# Designing an antibody Fv against an ArsR/SmtB family transcription factor

The target, an ArsR/SmtB family transcription factor from Fructobacillus: MDKVTRAELVQLFKILASEKRLAILDKLSNRAYTVNELGEELQIEQSVLSHQLRRLRDEQVVQIEKTGRQVHYMLKDEHLSDLLDSAMDHGKHVTRQPI

The starting Fv, with VH and VL each numbered sequentially: VH: DVQLQESGPSLVKPSQTLSLTCSVTGDSGTSEYWSWIRKFPGNRLEYMGYVWNDGSTAYNPSLKSRISITRDTSKNQYYLDLNSVTTEDTATYYCANSNGDYWGQGTLVTVSA VL: DIVLTQSPATLSVTPGNSVSLSCRASQSVSIFLHWYQQKSHESPRLLIKYATTLSSGIPSRFRGRGRGTRFRLSINSVETEDFGMYFCQQFYSEHHTFGGGTKLEIK

A model of the two together, with the target as the first chain:
């Protein structure tokens, strides 16, 4: 792995290391959402949510697409979706423990 | 949960204005606009237009000269006015929220002399 | 106008069998397409939103897929309550449009 790729991966994992951003990305792994929908479903205040979404967009984790006046947020690409699905599956296995 | 219900006349004469009311009750949630949709005989659906929460509108281009959608926020109602109707406007009229989760029951409007 | 072409117009199926309904758009609508079911004398019911997401309360035998100009609605093991009309609707453009519908009927 070259230096440029390693630096980019470090930045990606730093962006993913947030409870709020992981909650947002969990929703977006299922479908595109508007800011209003995300705020309602996640119970996150609009200004906080907008800030988190801007960070995710600036880091190329999410993108936007407009339908008329509505702005929809979605995962940037299929590779991110696959990564998040695998990470969430791993997280579920870690929480399942033998008794 | 939101509930929508259409009301208005079931019979309108040609050249008159068709006027319908959609009454909204309950929690509108994430709804950003409110729509009128109609179903013609033969099971064809047509999206007529919608009004945003701020009162601005978007209309089907084929209806743009005849349609008006307005809202009264104090009554939780929005309205359809369709001018200069013909028998081709005979349809079941529905109101719906922006997500398409909630629809009124529909009201059949017949345009006949 | 963005034209949505649904096929077939009518689909006859024995309960227990699986079906796939087609919706093609005249230009890309990305993922901004919904599927509705409408039974006789009822209002439309949202089945699938954003091309692939099951609406709340919809059985998992319904599955949406597609992106861009080609979309499909699958019903695995059709049940008697599934008969009726199915419509796709795009909301990519400001002027929303419906497809012509597919009638799903017994036999």
């Amino acid at each position: 792995m070259d230096k440029v790729t390693r630096a980019e991966l470090v930045q990606l994992f730093k962006i993913l290391a947030s409870e709020k951003r992981l909650a947002i990305l969990d929703k977006l792994s299922n479908r595109a959402y508007t800011v209003n929908e995300l705020g309602e479903e996640l119970q996150i205040e609009q200004s906080v949510l907008s800030h988190q979404l801007r960070r995710l967009r600036d880091e190329q984790v999410v993108q936007i697409e407009k339908t008329g006046r509505q702005v929809h947020y979605m995962l940037k690409d299929e590779h991110l979706s696959d990564l998040l699905d695998s990470a969430m599956d791993h997280g579920k296995h870690v929480t399942r423990q033998p008794i | 949960d939101v509930q929508l219900q259409e009301s208005g006349p079931s019979l309108v004469k040609p050249s008159q204005t068709l006027s319908l009311t959609c009454s909204v009750t309950g929690d509108s949630g994430t709804s950003e606009y409110w729509s009128w949709i109609r179903k013609f005989p033969g099971n064809r659906l047509e999206y007529m237009g919608y009004v945003w929460n701020d009162g601005s509108t978007a209309y089907n281009p084929s209806l743009k000269s005849r349609i008006s959608i307005t809202r009264d926020t104090s009554k939780n109602q929005y309205y359809l006015d369709l001018n200069s109707v013909t028998t081709e406007d005979t349809a079941t009229y529905y109101c719906a929220n922006s997500n398409g989760d909630y629809w009124g029951q529909g009201t059949l409007v017949t345009v006949s002399a | 106008d963005i034209v949505l072409t649904q096929s077939p117009a009518t689909l006859s199926v024995t309960p227990g069998n699986s079906v796939s309904l087609s919706c093609r758009a005249s230009q890309s609508v990305s993922i901004f397409l919904h599927w509705y079911q409408q039974k006789s004398h009822e209002s439309p019911r949202l089945l699938i939103k954003y091309a692939t997401t099951l609406s709340s309360g919809i059985p998992s035998r319904f599955r949406g897929r597609g992106r861009g100009t080609r979309f499909r609605l699958s019903i695995n093991s059709v049940e008697t309550e599934d008969f009726g009309m199915y419509f796709c609707q795009q909301f990519y453009s400001e002027h929303h449009t419906f497809g012509g519908g597919t009638k799903l009927e017994i036999k």

All structures and binding effects described here are computed predictions, not laboratory measurements.

## The VL side

Problem: What does VL T53A, in CDR-L2, do to the starting design?

Solution: It is predicted to improve binding. The threonine hydrogen-bonds to the backbone of target N30 and rests against target R31. Alanine gives up the bond but keeps the R31 contact, and VL K49 now settles against R31 too. A smaller side chain may let this patch fit more closely. The mutant becomes the parent, the best design so far, on which further swaps are made.

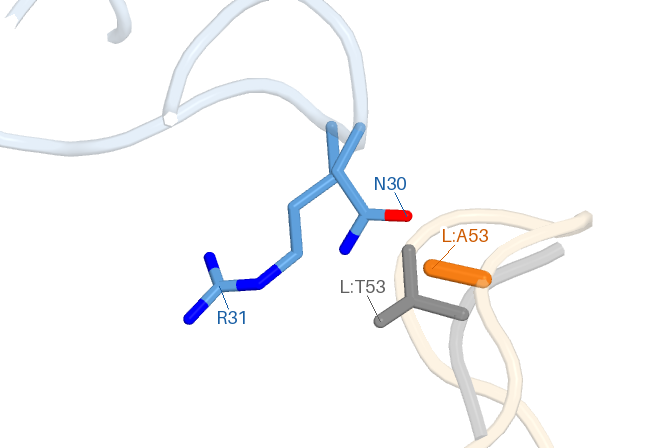
VL T53A beside target N30 and R31, with the old side chain gray, the new one orange and target residues blue. Here and below, any dashes link polar atoms that lie close in one sampled model; the text counts only contacts that most of the models share.

Problem: How does VL F32Y + F91L, spanning CDR-L1 and CDR-L3, fare?

Solution: It ranks far worse, and the parent stays. VL F32 lies across target strand residues E65, T67 and H72, while VL F91 grazes T67 and H72. The mutant cannot be placed reliably, so its contacts are unknown. The added hydroxyl or the lost ring could disturb this shared surface.

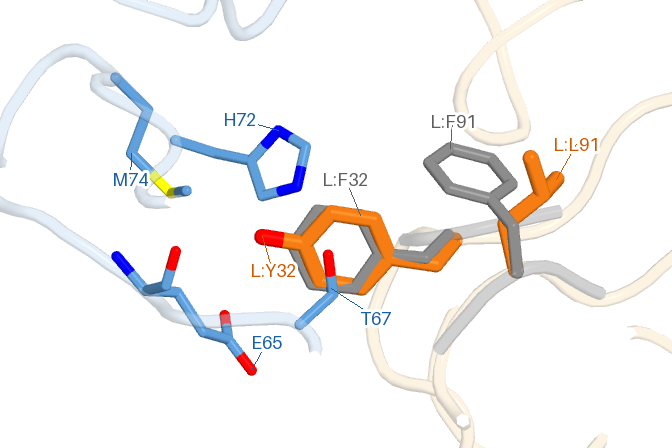
VL F32Y + F91L, laid onto the parent's pose, with target E65, T67, H72 and M74.

Problem: What follows from VL S30G + K49N, in CDR-L1 and the framework?

Solution: The pair is predicted to impair binding severely and is dropped. In the parent, VL S30 hydrogen-bonds to target E65, and VL K49 touches target R31 despite their like charges. Glycine has no hydroxyl to offer, and asparagine removes the charge but also shortens the side chain. With no dependable pose, neither swap can be singled out.

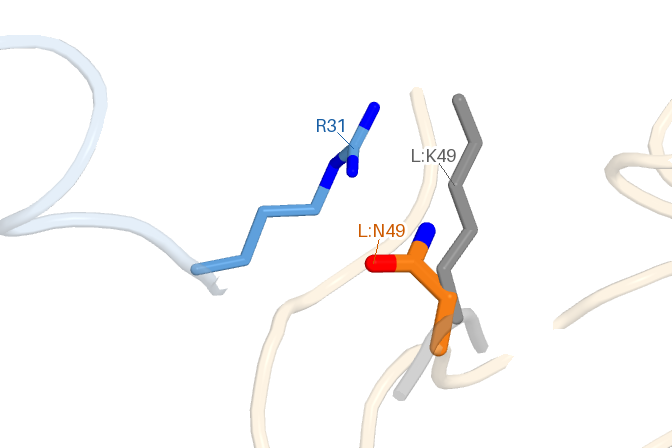
VL K49N near target R31.

## The VH loops and CDR-L3

Problem: Does VH Y33N, in CDR-H1, matter?

Solution: Yes, the modelled interface deteriorates, and the parent is retained. The tyrosine only brushes target Q70, and asparagine makes no lasting target contact. Next door, VH E32 loses a hydrogen bond to target T34. The ring may help to shape its loop, a role its light contact would not reveal.

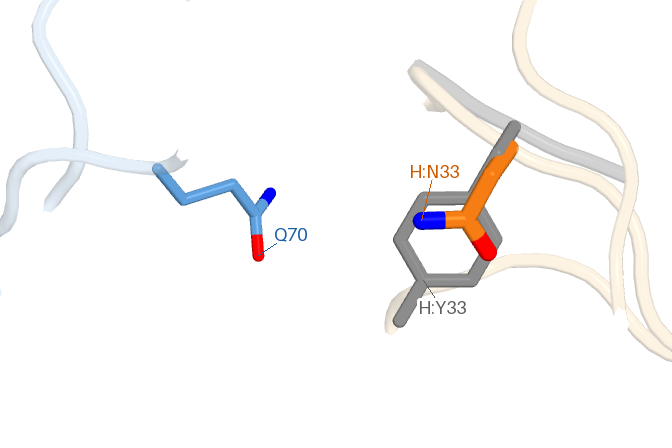
VH Y33N near target Q70.

Problem: What about VH N99S, in CDR-H3?

Solution: It is predicted to be harmless but no gain, so it is not kept. The asparagine just reaches target E37, and the shorter serine has no steady partner. The bond from VH E32 to target T34 disappears here too, so losing it is unlikely to explain the cost of VH Y33N by itself.

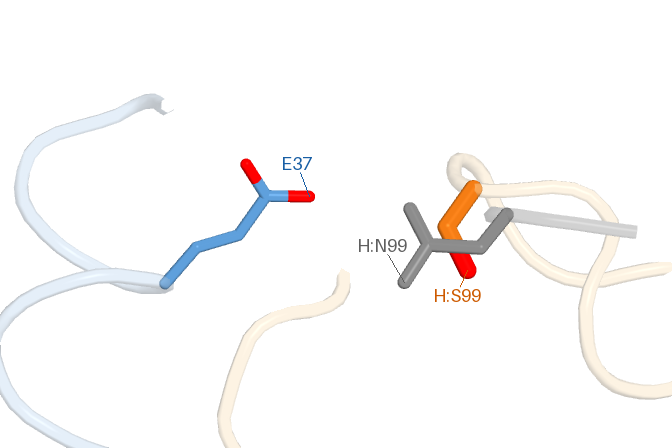
VH N99S near target E37.

Problem: How does VH D54F + VL F91Y, in CDR-H2 and CDR-L3, compare with the parent?

Solution: It ranks far worse and is discarded. VH D54 forms a salt bridge with target loop residue R69, which phenylalanine cannot do. VL F91Y adds a hydroxyl to a ring that skims target T67 and H72. Losing the charge pair is a plausible cause, but the mutant's position is uncertain and either swap could be responsible.

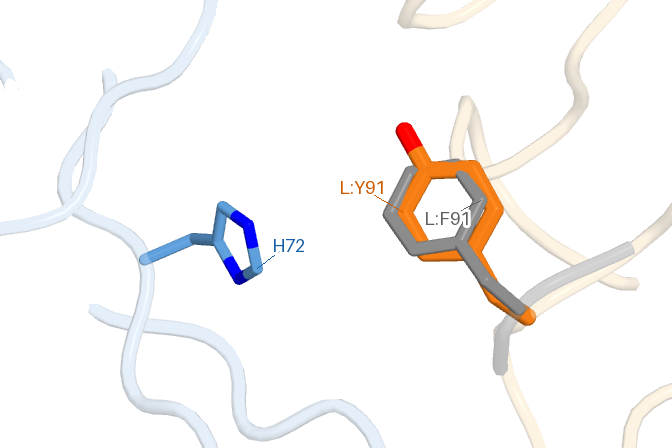
VL F91Y near target H72.

Problem: What happens with the longer amide of VH N99Q?

Solution: Predicted binding is about unchanged, and the parent stands. Glutamine grazes target E37 much as asparagine does, and VH E32 again loses its bond to target T34. These polar side chains seem interchangeable here, perhaps because none engages the target firmly.

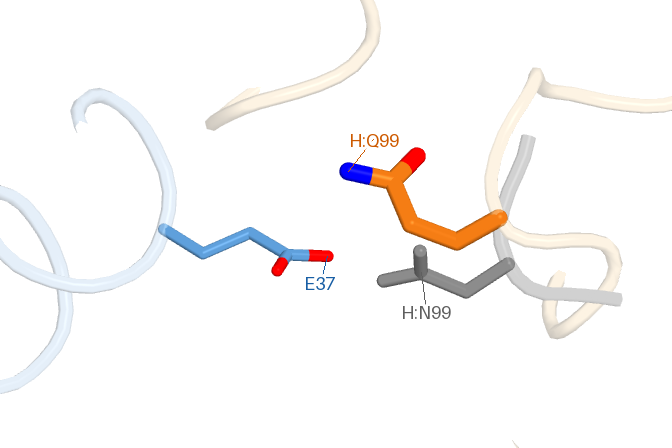
VH N99Q near target E37.

Problem: What does VH W52Y + N99Y, in CDR-H2 and CDR-H3, bring?

Solution: The pair is predicted to be harmful and is set aside. VH W52 covers target R69 and Q70, whereas the smaller tyrosine covers only R69. VH Y99 makes fuller contact with target E37, and VH E32 switches its hydrogen bond from target T34 to N36. The reduced cover at Q70 may outweigh the gain at E37, though the swaps are not tested apart.

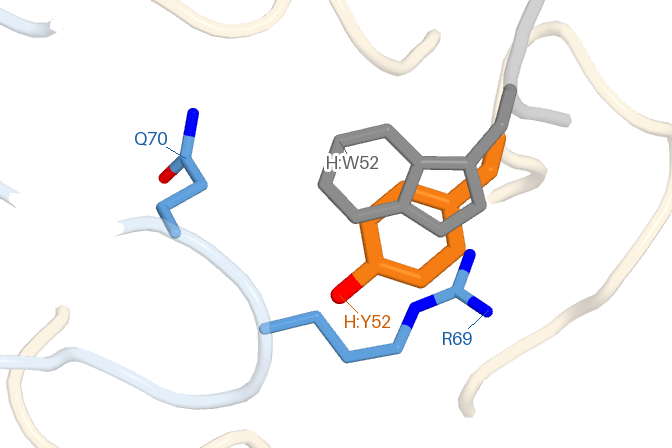
VH W52Y with target R69 and Q70.

Problem: How does the design respond to VL Y92N, in CDR-L3?

Solution: The modelled interface deteriorates sharply, so the tyrosine stays. It touches target E65, T67 and G68 only lightly, yet with asparagine no trustworthy pose emerges. Those faint contacts do not explain so large a loss. A small polar amide may be a poor substitute for the ring's nonpolar bulk.

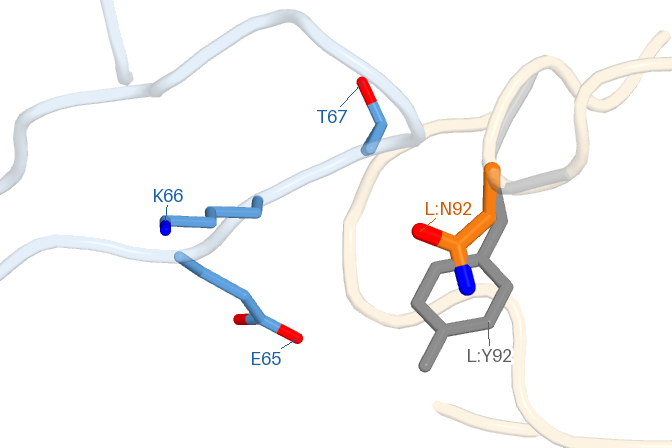
VL Y92N, laid onto the parent's pose, with target E65, K66 and T67.

Problem: And what about VL Y92I at the same position?

Solution: This mutant ranks better and becomes the parent. Isoleucine brushes target K66, T67 and G68, trading E65 for K66, and a backbone hydrogen bond appears between VH T30 and target N36. Taken with the asparagine result, this suggests that the position needs hydrophobic bulk but not a ring, possibly to seat the whole Fv.

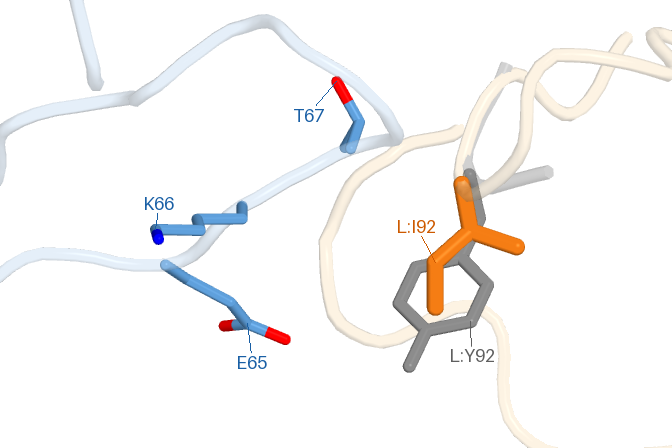
VL Y92I with target E65, K66 and T67.

## The target's acidic helix and flanking loops

Problem: What comes of VH T30R + VL K49V, in CDR-H1 and the VL framework?

Solution: Together they are predicted to improve binding, and both are carried forward. VH T30 lies against target E37 and E40 and bonds to N36 through its backbone. Arginine keeps these contacts and adds salt bridges to target E37 and E41, although it brings positive charge near target R31. VL V49 preserves the lysine's contact with R31 without its repulsion. Better charge matching is a likely reason, but the credit cannot be divided.

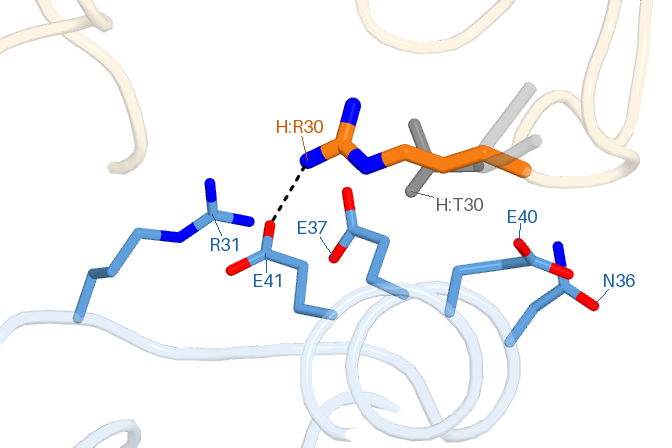
VH T30R among target R31, N36, E37, E40 and E41.

Problem: Where does VH S56Y + N99Y, in CDR-H2 and CDR-H3, leave the design?

Solution: The modelled interface improves, and this mutant is the new parent. VH S56 hydrogen-bonds to target R69, while tyrosine leans on it instead, as aromatic rings often do with arginine. VH N99, by now hydrogen-bonded to target E37, becomes a ring that lies against T34 and E37 and bonds to T34.

VH E32 loses its own bond to T34 but gains contact with target Q70. VH R30 sheds both the E41 salt bridge and its close approach to R31. Broader aromatic contact may account for the gain. Since VH N99Y also appears in a worse-ranked pair, its value alone remains open.

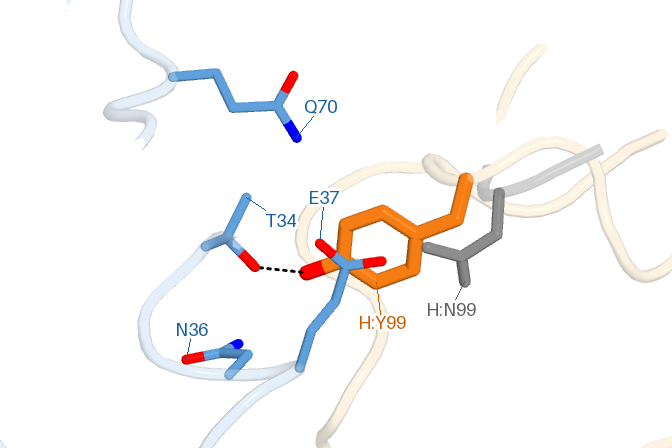
VH N99Y with target T34, N36, E37 and Q70.

## CDR-L2 and its neighbours

Problem: What is the effect of VL Y50R + F91S, in CDR-L2 and CDR-L3?

Solution: The pair is predicted to be very harmful, and the parent remains. VL Y50 sits against target R31, A32 and H72 and hydrogen-bonds to H72. Arginine would put a positive charge beside R31, and serine removes the VL F91 ring near target T67 and H72. Either could matter, but the mutant has no reliable pose to inspect.

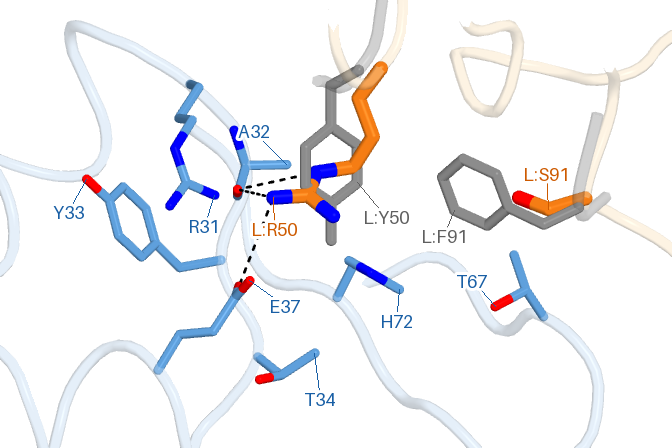
VL Y50R + F91S with target R31, A32, T67 and H72 among the surrounding residues.

Problem: How does VL Y50L + A53D, both in CDR-L2, turn out?

Solution: It ranks far worse and is not adopted. Leucine still meets target A32 and H72 but loses the R31 contact and the hydrogen bond to H72. Aspartate touches R31 as alanine does, with no salt bridge despite their opposite charges. Farther away, VH G29 loses a backbone bond to target N36 and VH Y99 its packing against T34, which suggests that the Fv shifts.

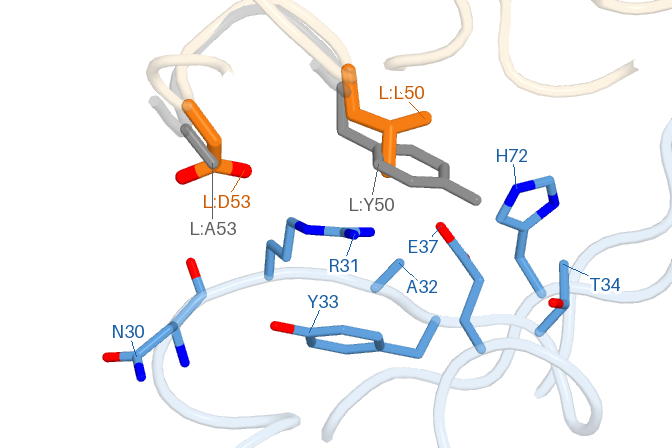
VL Y50L + A53D with target N30, R31, A32 and H72 among the surrounding residues.

Problem: What if the pair is VL Y50L + F91V?

Solution: This is predicted to impair binding greatly, leaving the parent in place. Of the tyrosine's partners, leucine keeps only target A32. Valine grazes target T67 but, unlike phenylalanine, misses H72. VH E32 trades its packing against target Q70 for N36, VH G29 loses its bond to N36, and VH R30 loses its salt bridge to E37. Both rings may help anchor the Fv at H72, though neither is ever swapped alone.

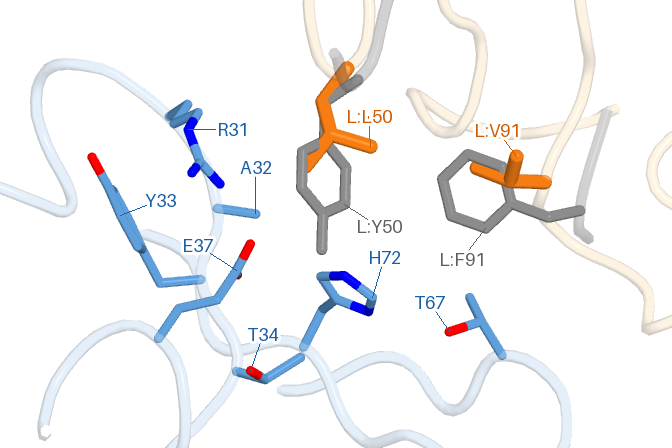
VL Y50L + F91V with target R31, A32, T67 and H72 among the surrounding residues.

## What the target wants

The best design carries VH T30R + S56Y + N99Y and VL K49V + T53A + Y92I. It ranks far better than the start, with a confidently predicted interface.

Its sequence is: VH: DVQLQESGPSLVKPSQTLSLTCSVTGDSGRSEYWSWIRKFPGNRLEYMGYVWNDGYTAYNPSLKSRISITRDTSKNQYYLDLNSVTTEDTATYYCANSYGDYWGQGTLVTVSA VL: DIVLTQSPATLSVTPGNSVSLSCRASQSVSIFLHWYQQKSHESPRLLIVYATALSSGIPSRFRGRGRGTRFRLSINSVETEDFGMYFCQQFISEHHTFGGGTKLEIK

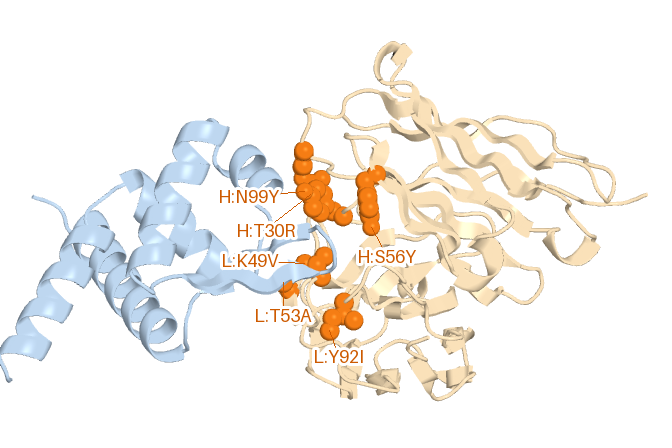
The whole final complex, with the target pale blue, the binder pale orange and side chains that differ from the start as orange spheres.

Along the target's acidic helix, the predictions favor a positive side chain and hydrogen-bond partners. VH R30 pairs with E37, the VH G29 and R30 backbones bond to N36, and VH S28 bonds to E40. The VH Y99 ring spans E37 and neighbouring T34. At target R69 and Q70, they favor aromatic cover from VH W52 and Y56, an acid at VH 54 for R69, and VH E32 as a hydrogen-bond partner for Q70.

On the target's strands, the predictions favor VL F32 across E65, T67 and H72, VL Y50 with its ring and hydroxyl at H72, and nonpolar VL I31 against M74. Compact, uncharged VL V49 and A53 suit target R31, and hydrophobic isoleucine suits VL 92.

They argue against asparagine at VH 33 or VL 92. Replacing VL S30, F32, Y50 or F91, or VH W52 or D54, also looks risky, although that evidence comes only from paired swaps.